# Reading a nanobody interface on an Alistipes helix-turn-helix protein

The starting design is a nanobody (VHH) directed at a sigma factor-like helix-turn-helix DNA-binding protein from Alistipes.

Target: MVGEEVIRRLYSDIRTLPSEQSRIIRLSIAGFKGAEIARRLGISINTVKTQKYRGYRSLRLKLSKFVFLFGSLLALFADLK

Starting nanobody: QVQLVETGGGLVQAGGSLRLSCAASGNLVSANRMGWYRQAPGKQRELVAAINSSNFAYYADSVQGRFTISRDNAKNAVYLQMNSLTPEDTAVYFCNAVASSRRSSGDEEDYWGQGTQVTVSS

Backbone model:
């Protein structure tokens, strides 16, 4: 299924991120909030925010070949605000 | 009143496998996140694995590739398949669930089980 392939690719791409970014993203998508992530990893909340932003940006770029299949979902996810 | 009940702990030889199960008793509202934590004697409790309601999972680096978390949303149950166990995995394993409280407050509530002992002998 196309949805299953995108999910599988997402996890694969998360593993290619720098280790701190990867860990932050994995915690975030599992439902941990930024302050919780900062506490667990022993880093500042600002570091969590910055690394999360960089990680999501990298993932969006890496998943670009599947954008046409999930364009409306990606637009909602990446909304301008 | 909601209670989380862990099962599946026990004694196993190094290299062996165990499957932990945890189910909510009572009227738990669908959990946003469920997970497993562990605490070895003299150490702080640590996150092992967590999974959200859409099945996105996190694993601690020490268990990645050996442990698999899964959940059954209809039963408010979470499972941990533990393979290739080593003595360093010996700990009390706690089930955790995080659910939204009333929308008026917007807060999340944590629920914890009493824990189940896992002992891995060499």
């Amino acid at each position: 299924m196309v949805g299953e392939e995108v999910i599988r690719r997402l996890y694969s791409d998360i593993r290619t991120l720098p280790s701190e970014q990867s860990r932050i993203i994995r915690l975030s998508i599992a439902g941990f909030k930024g302050a919780e992530i900062a506490r667990r990893l022993g880093i500042s909340i600002n570091t969590v925010k910055t690394q999360k932003y960089r990680g999501y940006r990298s993932l969006r770029l890496k998943l670009s070949k599947f954008v046409f299949l999930f364009g409306s979902l990606l637009a909602l996810f990446a909304d301008l605000k | 009143q909601v209670q989380l009940v862990e099962t599946g702990g026990g004694l196993v030889q190094a290299g062996g496998s165990l499957r932990l199960s945890c189910a909510a008793s009572g009227n738990l509202v669908s959990a946003n996140r469920m997970g497993w934590y562990r605490q070895a004697p003299g150490k702080q409790r640590e996150l092992v694995a967590a999974i959200n309601s859409s099945n996105f999972a996190y694993y601690a680096d020490s268990v990645q590739g050996r442990f698999t978390i899964s959940r059954d949303n209809a039963k408010n149950a979470v499972y941990l398949q533990m393979n290739s166990l080593t003595p360093e995995d010996t700990a009390v394993y706690f089930c955790n669930a995080v659910a939204s409280s009333r929308r008026s407050s917007g807060d999340e509530e944590d629920y914890w089980g009493q824990g189940t002992q896992v002992t891995v002998s060499s």

Numbering runs sequentially along each chain, without an antibody scheme. All structures and binding outcomes here are computed, not measured.

The binder's CDR2 lies along helical target residues, with F56 against target I7, Y11 and I29, and Y58 against target R26 and L27. In CDR1, R33 reaches the target's G31–F32 loop and pairs with its E36. From the framework, Y37 and L47 meet target R40, while D61 pairs with target R23 and R26.

Each design is compared with the template, the best design so far.

## 1. N32R+N55G+E108D

If N32R+N55G+E108D is introduced, the predicted verdict is improved binding. Binder N32 had no steady contact, whereas R32 hydrogen-bonds to the target's G31 backbone, forms a salt bridge with its E36 and rests against its like-charged K33. Binder D108 turns a glancing contact with K33 into a salt bridge, and G55 gives up a faint touch on target Y11. Better charge pairing plausibly helps, though no substitution is isolated. This becomes the template.

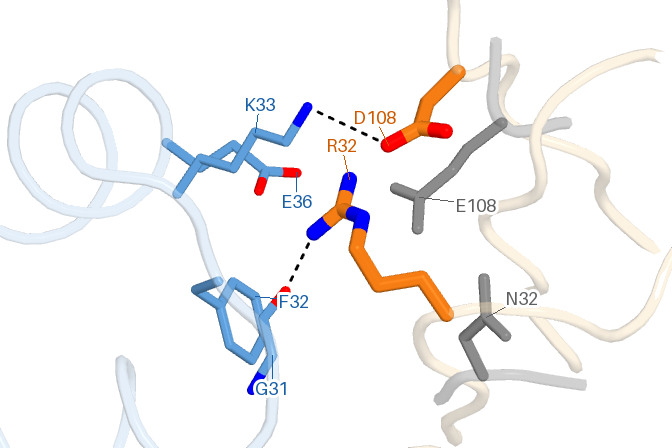
N32R and E108D near target G31, F32, K33 and E36, with old side chains gray, new ones orange and target residues blue. The close-ups each come from a single predicted structure, whose polar contacts are dashed; a bond that most other predictions lack is treated as absent in the text.

## 2. V29Y

With V29Y applied, predicted binding is maintained. Neither side chain at this CDR1 position holds a target contact, so the ring apparently adds nothing. Binder Y37 loses its hydrogen bond to target R40 without evident cost. The template stays.

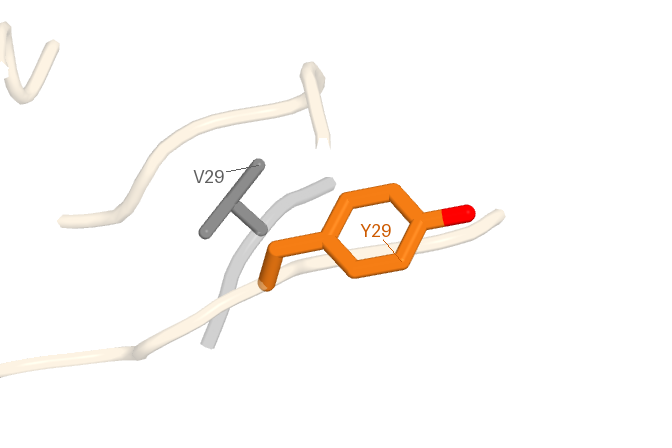
V29Y, with no target residue near enough to draw.

## 3. F56E+A57L+Y59L

The way I see it, F56E+A57L+Y59L is a large predicted loss for binding. Binder F56 lay against target Y11 and L76; E56 meets target I29 instead, bringing a charge to a hydrophobic patch. Binder L57 loses the backbone hydrogen bond to target Y11, while L59 gains one to target R26. The misplaced charge and lost bond are both suspects, and the template is kept.

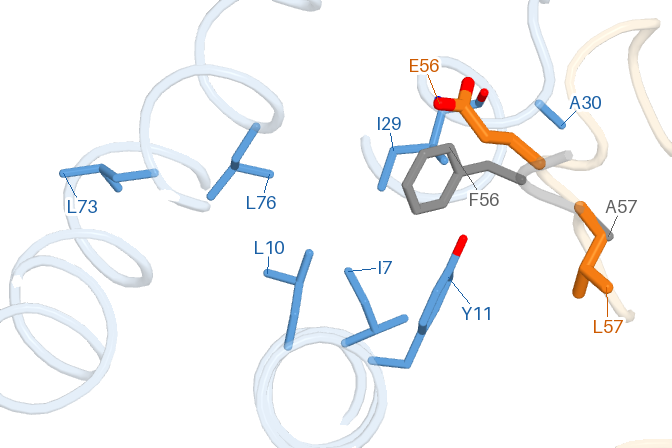
F56E and A57L beside target I7, Y11, I29, A30 and L76.

## 4. R33S+A57R+Y59L

One would expect R33S+A57R+Y59L to bind far more weakly than the template. The variant has no reliable modelled placement, so only the old contacts can guide us. Binder R33 bonded to target G31 and E36, and serine lacks its reach and charge. Arginine also adds bulk where the binder's backbone met target Y11. Blame cannot be divided, and none is retained.

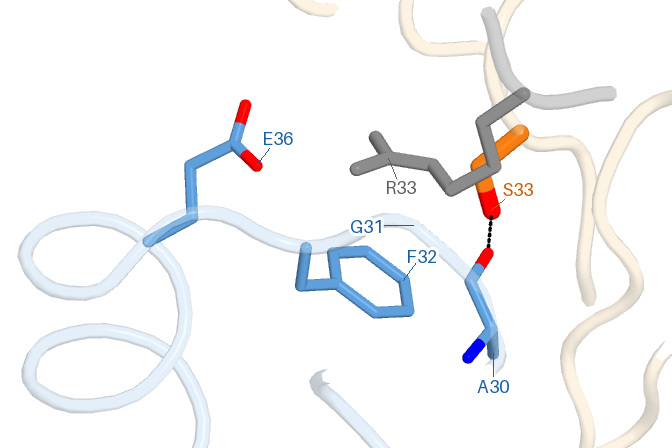
R33S near target A30, G31, F32 and E36.

## 5. R33E+F56Q+Y58W

If R33E+F56Q+Y58W is introduced, the predicted verdict is severe impairment, again without a dependable structure. Binder E33 would face the like-charged target E36, Q56 brings polarity to the hydrophobic patch, and W58 enlarges the ring against target R26 and L27. Any could contribute, and the template stands.

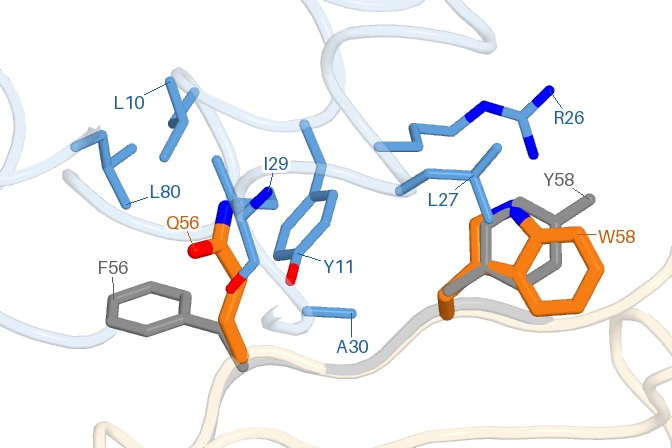
Y58W and F56Q laid onto the template's pose, near target Y11, R26, L27 and I29.

## 6. I51M+F56L+Y59F

With I51M+F56L+Y59F applied, modelled binding is essentially maintained. Binder M51 only grazes target A30, as isoleucine did. Binder L56 trades target Y11 and L76 for I7 and I29, and F59 gains a backbone hydrogen bond to target R26. Position 56 seems able to manage without a ring if it remains hydrophobic. The template is unchanged.

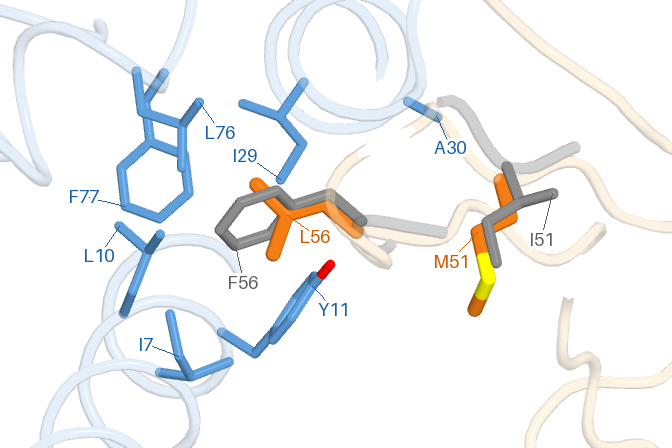
F56L and I51M near target I7, Y11, I29, A30 and L76.

## 7. A50G+I51K+A57V

The way I see it, A50G+I51K+A57V is a major predicted loss, and its placement is unresolved. Glycine removes the binder methyl that touched target F32, lysine puts a charge at a position usually facing the nanobody's core, and valine adds branching beside target Y11. Any might disturb CDR2, and all are discarded.

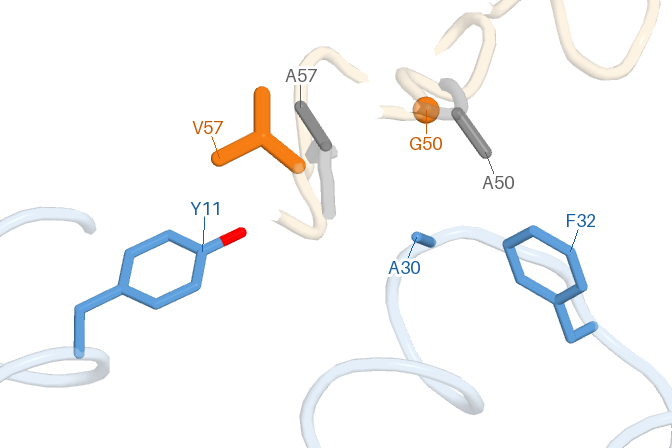
A57V and A50G near target Y11, A30 and F32.

## 8. Y58H

One would expect Y58H to bind more weakly than the template. Histidine still lies against target R26 and L27, but binder D61 loses its salt bridge to R26. The smaller, more polar ring may cover this surface less well. Tyrosine stays.

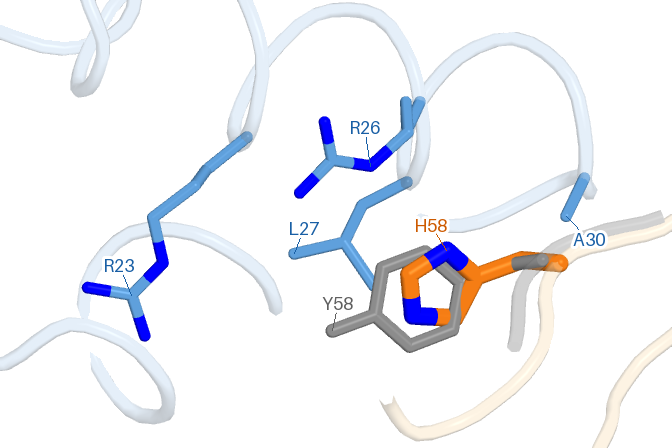
Y58H beside target R23, R26, L27 and A30.

## 9. R33Y

If R33Y is introduced, the predicted verdict is much weaker binding, with no trustworthy placement. This substitution isolates binder R33, which lay along target G31 and F32, bonded to the G31 backbone and paired with target E36. Tyrosine offers bulk but neither positive charge nor a flexible reach, which likely explains the loss. Arginine stays.

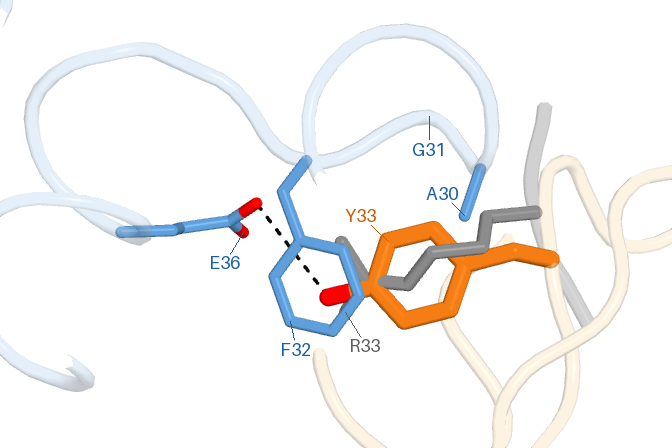
R33Y near target A30, G31, F32 and E36.

## 10. N52S

With N52S applied, binding is predicted to be enhanced. Serine preserves asparagine's hydrogen bond to the target's I29 backbone and its contact with target A30, and adds a backbone-to-backbone hydrogen bond with A30. The shorter side chain probably lets CDR2 settle closer. Binder F56 also regains target I29, although Y37 loses its bond to target R40. This becomes the template.

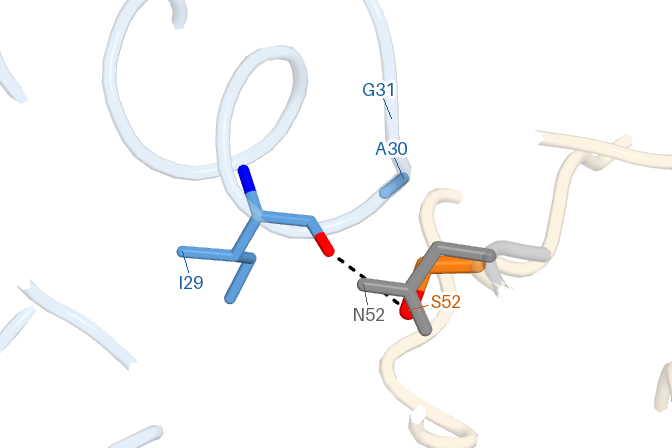
N52S beside target I29, A30 and G31.

## 11. S100K

The way I see it, S100K is a non-event for predicted binding. Neither serine nor lysine at this CDR3 position engages the target steadily, so the new charge finds no partner there. It is not carried forward.

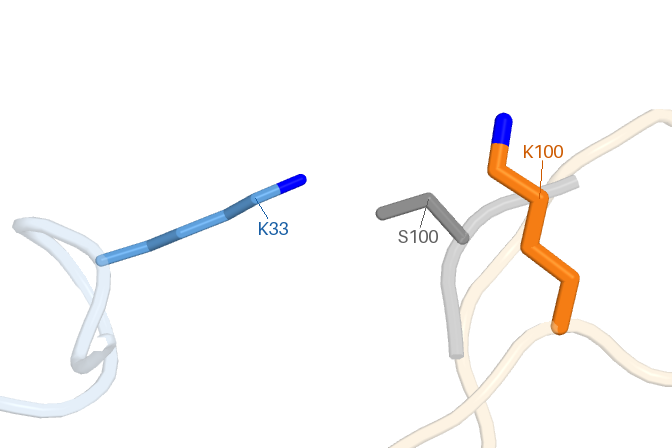
S100K with target K33 nearby.

## 12. V29Y

One would expect V29Y to bind about as tightly as the current template. As in design 2, neither residue makes a lasting target contact, and valine remains.

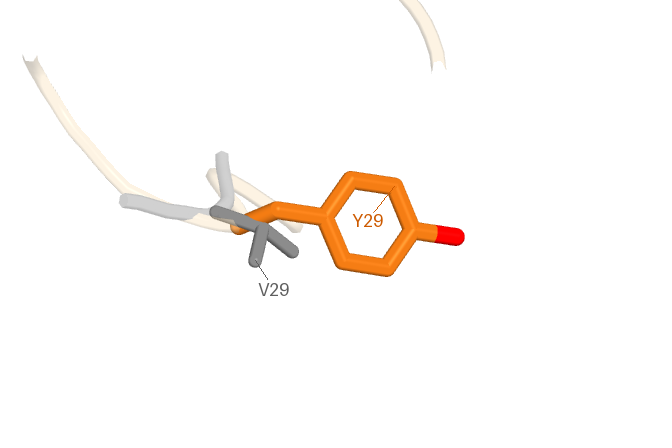
V29Y, with no target residue within drawing range.

## 13. R33Q+F56W+Y59H

If R33Q+F56W+Y59H is introduced, the predicted verdict is impairment. Binder Q33 still touches target F32 and bonds to the target's A30 backbone, but loses the G31 bond and E36 salt bridge. Binder H59 loses the backbone bond to target R26. Meanwhile W56 spreads further, adding target L10 and Y11 to I7, I29 and L76. That coverage apparently cannot offset the losses, though tryptophan's own effect is unknown. The template holds.

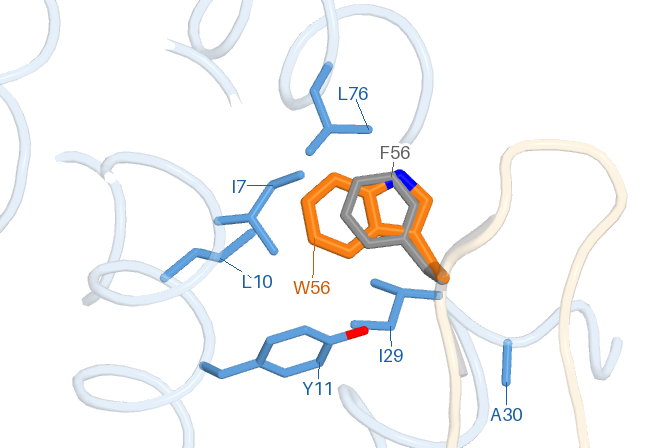
F56W against target I7, L10, Y11, I29 and L76.

## 14. R33S

With R33S applied, predicted binding is sharply reduced. The binder shifts, and serine touches target F32 and hydrogen-bonds to target E36 and R40, but the salt bridge and G31 bond disappear. Neighboring binder R32 also loses its hold on target G31, K33 and E36. This suggests that R33 positions its whole loop, and that R33S could suffice to explain design 4. Arginine is kept.

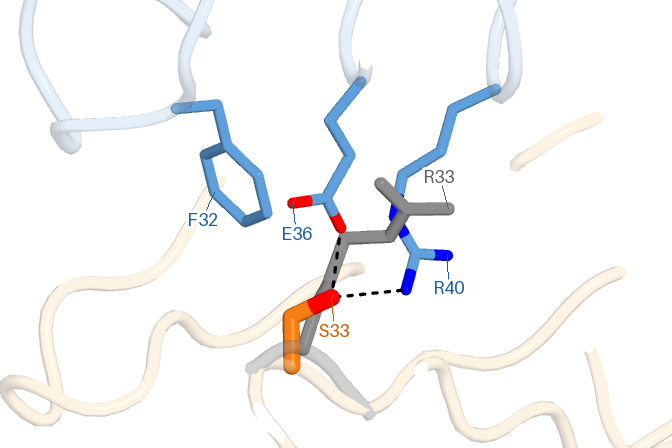
R33S near target F32, E36 and R40, with the old binder laid onto the new pose.

## 15. S30R+S101P+R103S

The way I see it, S30R+S101P+R103S leaves predicted binding about where it was. These CDR1 and CDR3 positions lack steady target contacts before and after. Binder D108 comes near the like-charged target E36 without an evident net penalty. The template stays.

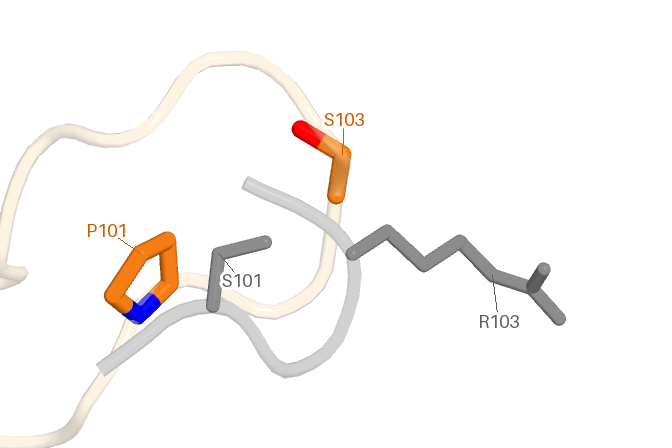
S101P and R103S, with no target residue close enough to show.

## 16. S100R

One would expect S100R to bind about as tightly as the template. Like serine and lysine here, arginine forms no persistent target contact, and it is not adopted.

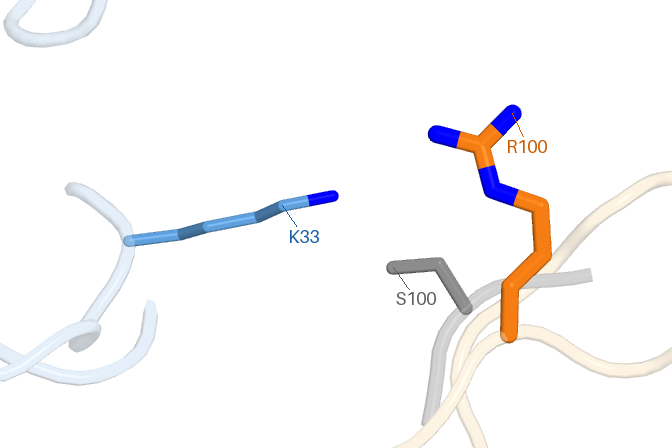
S100R with target K33 nearby.

## What the target wants

The best design overall is design 10, carrying N32R+N52S+N55G+E108D. It is predicted to bind far better than the start, with moderate confidence in its interface.

Final nanobody: QVQLVETGGGLVQAGGSLRLSCAASGNLVSARRMGWYRQAPGKQRELVAAISSSGFAYYADSVQGRFTISRDNAKNAVYLQMNSLTPEDTAVYFCNAVASSRRSSGDDEDYWGQGTQVTVSS

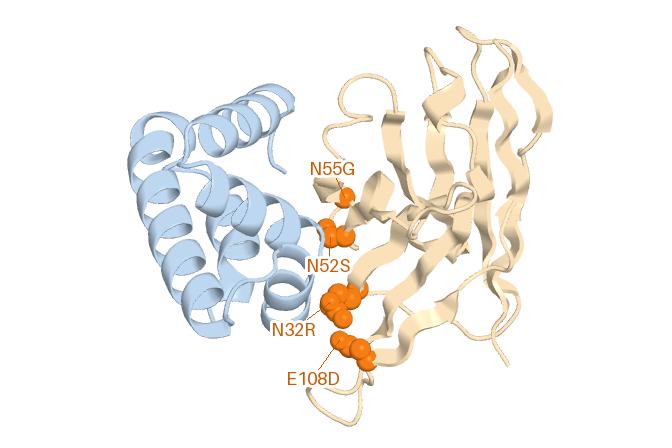
The final complex, with the target pale blue, the binder pale orange and side chains differing from the start as orange spheres.

The predictions favor long, positive side chains facing target G31 and E36. Binder R33 has the firmest support, since every design replacing it fares worse. R32 shares this site, although it arrived with other substitutions.

In CDR2, they favor a small serine at 52 against the target's I29–A30 backbone, a hydrophobic residue at 56 for target I7, I29 and L76, and tyrosine over histidine at 58 for target R26 and L27. Binder L47 and A50 cover target F32, while the backbones at 57 and 59 bond to target Y11 and R26.

Avoid removing the charge at binder position 33. Be wary of polar residues at 56 and larger ones at 57, though that evidence comes only from combined substitutions. The changes tried at binder positions 29, 30, 100, 101 and 103 make no steady target contact and offer no predicted gain.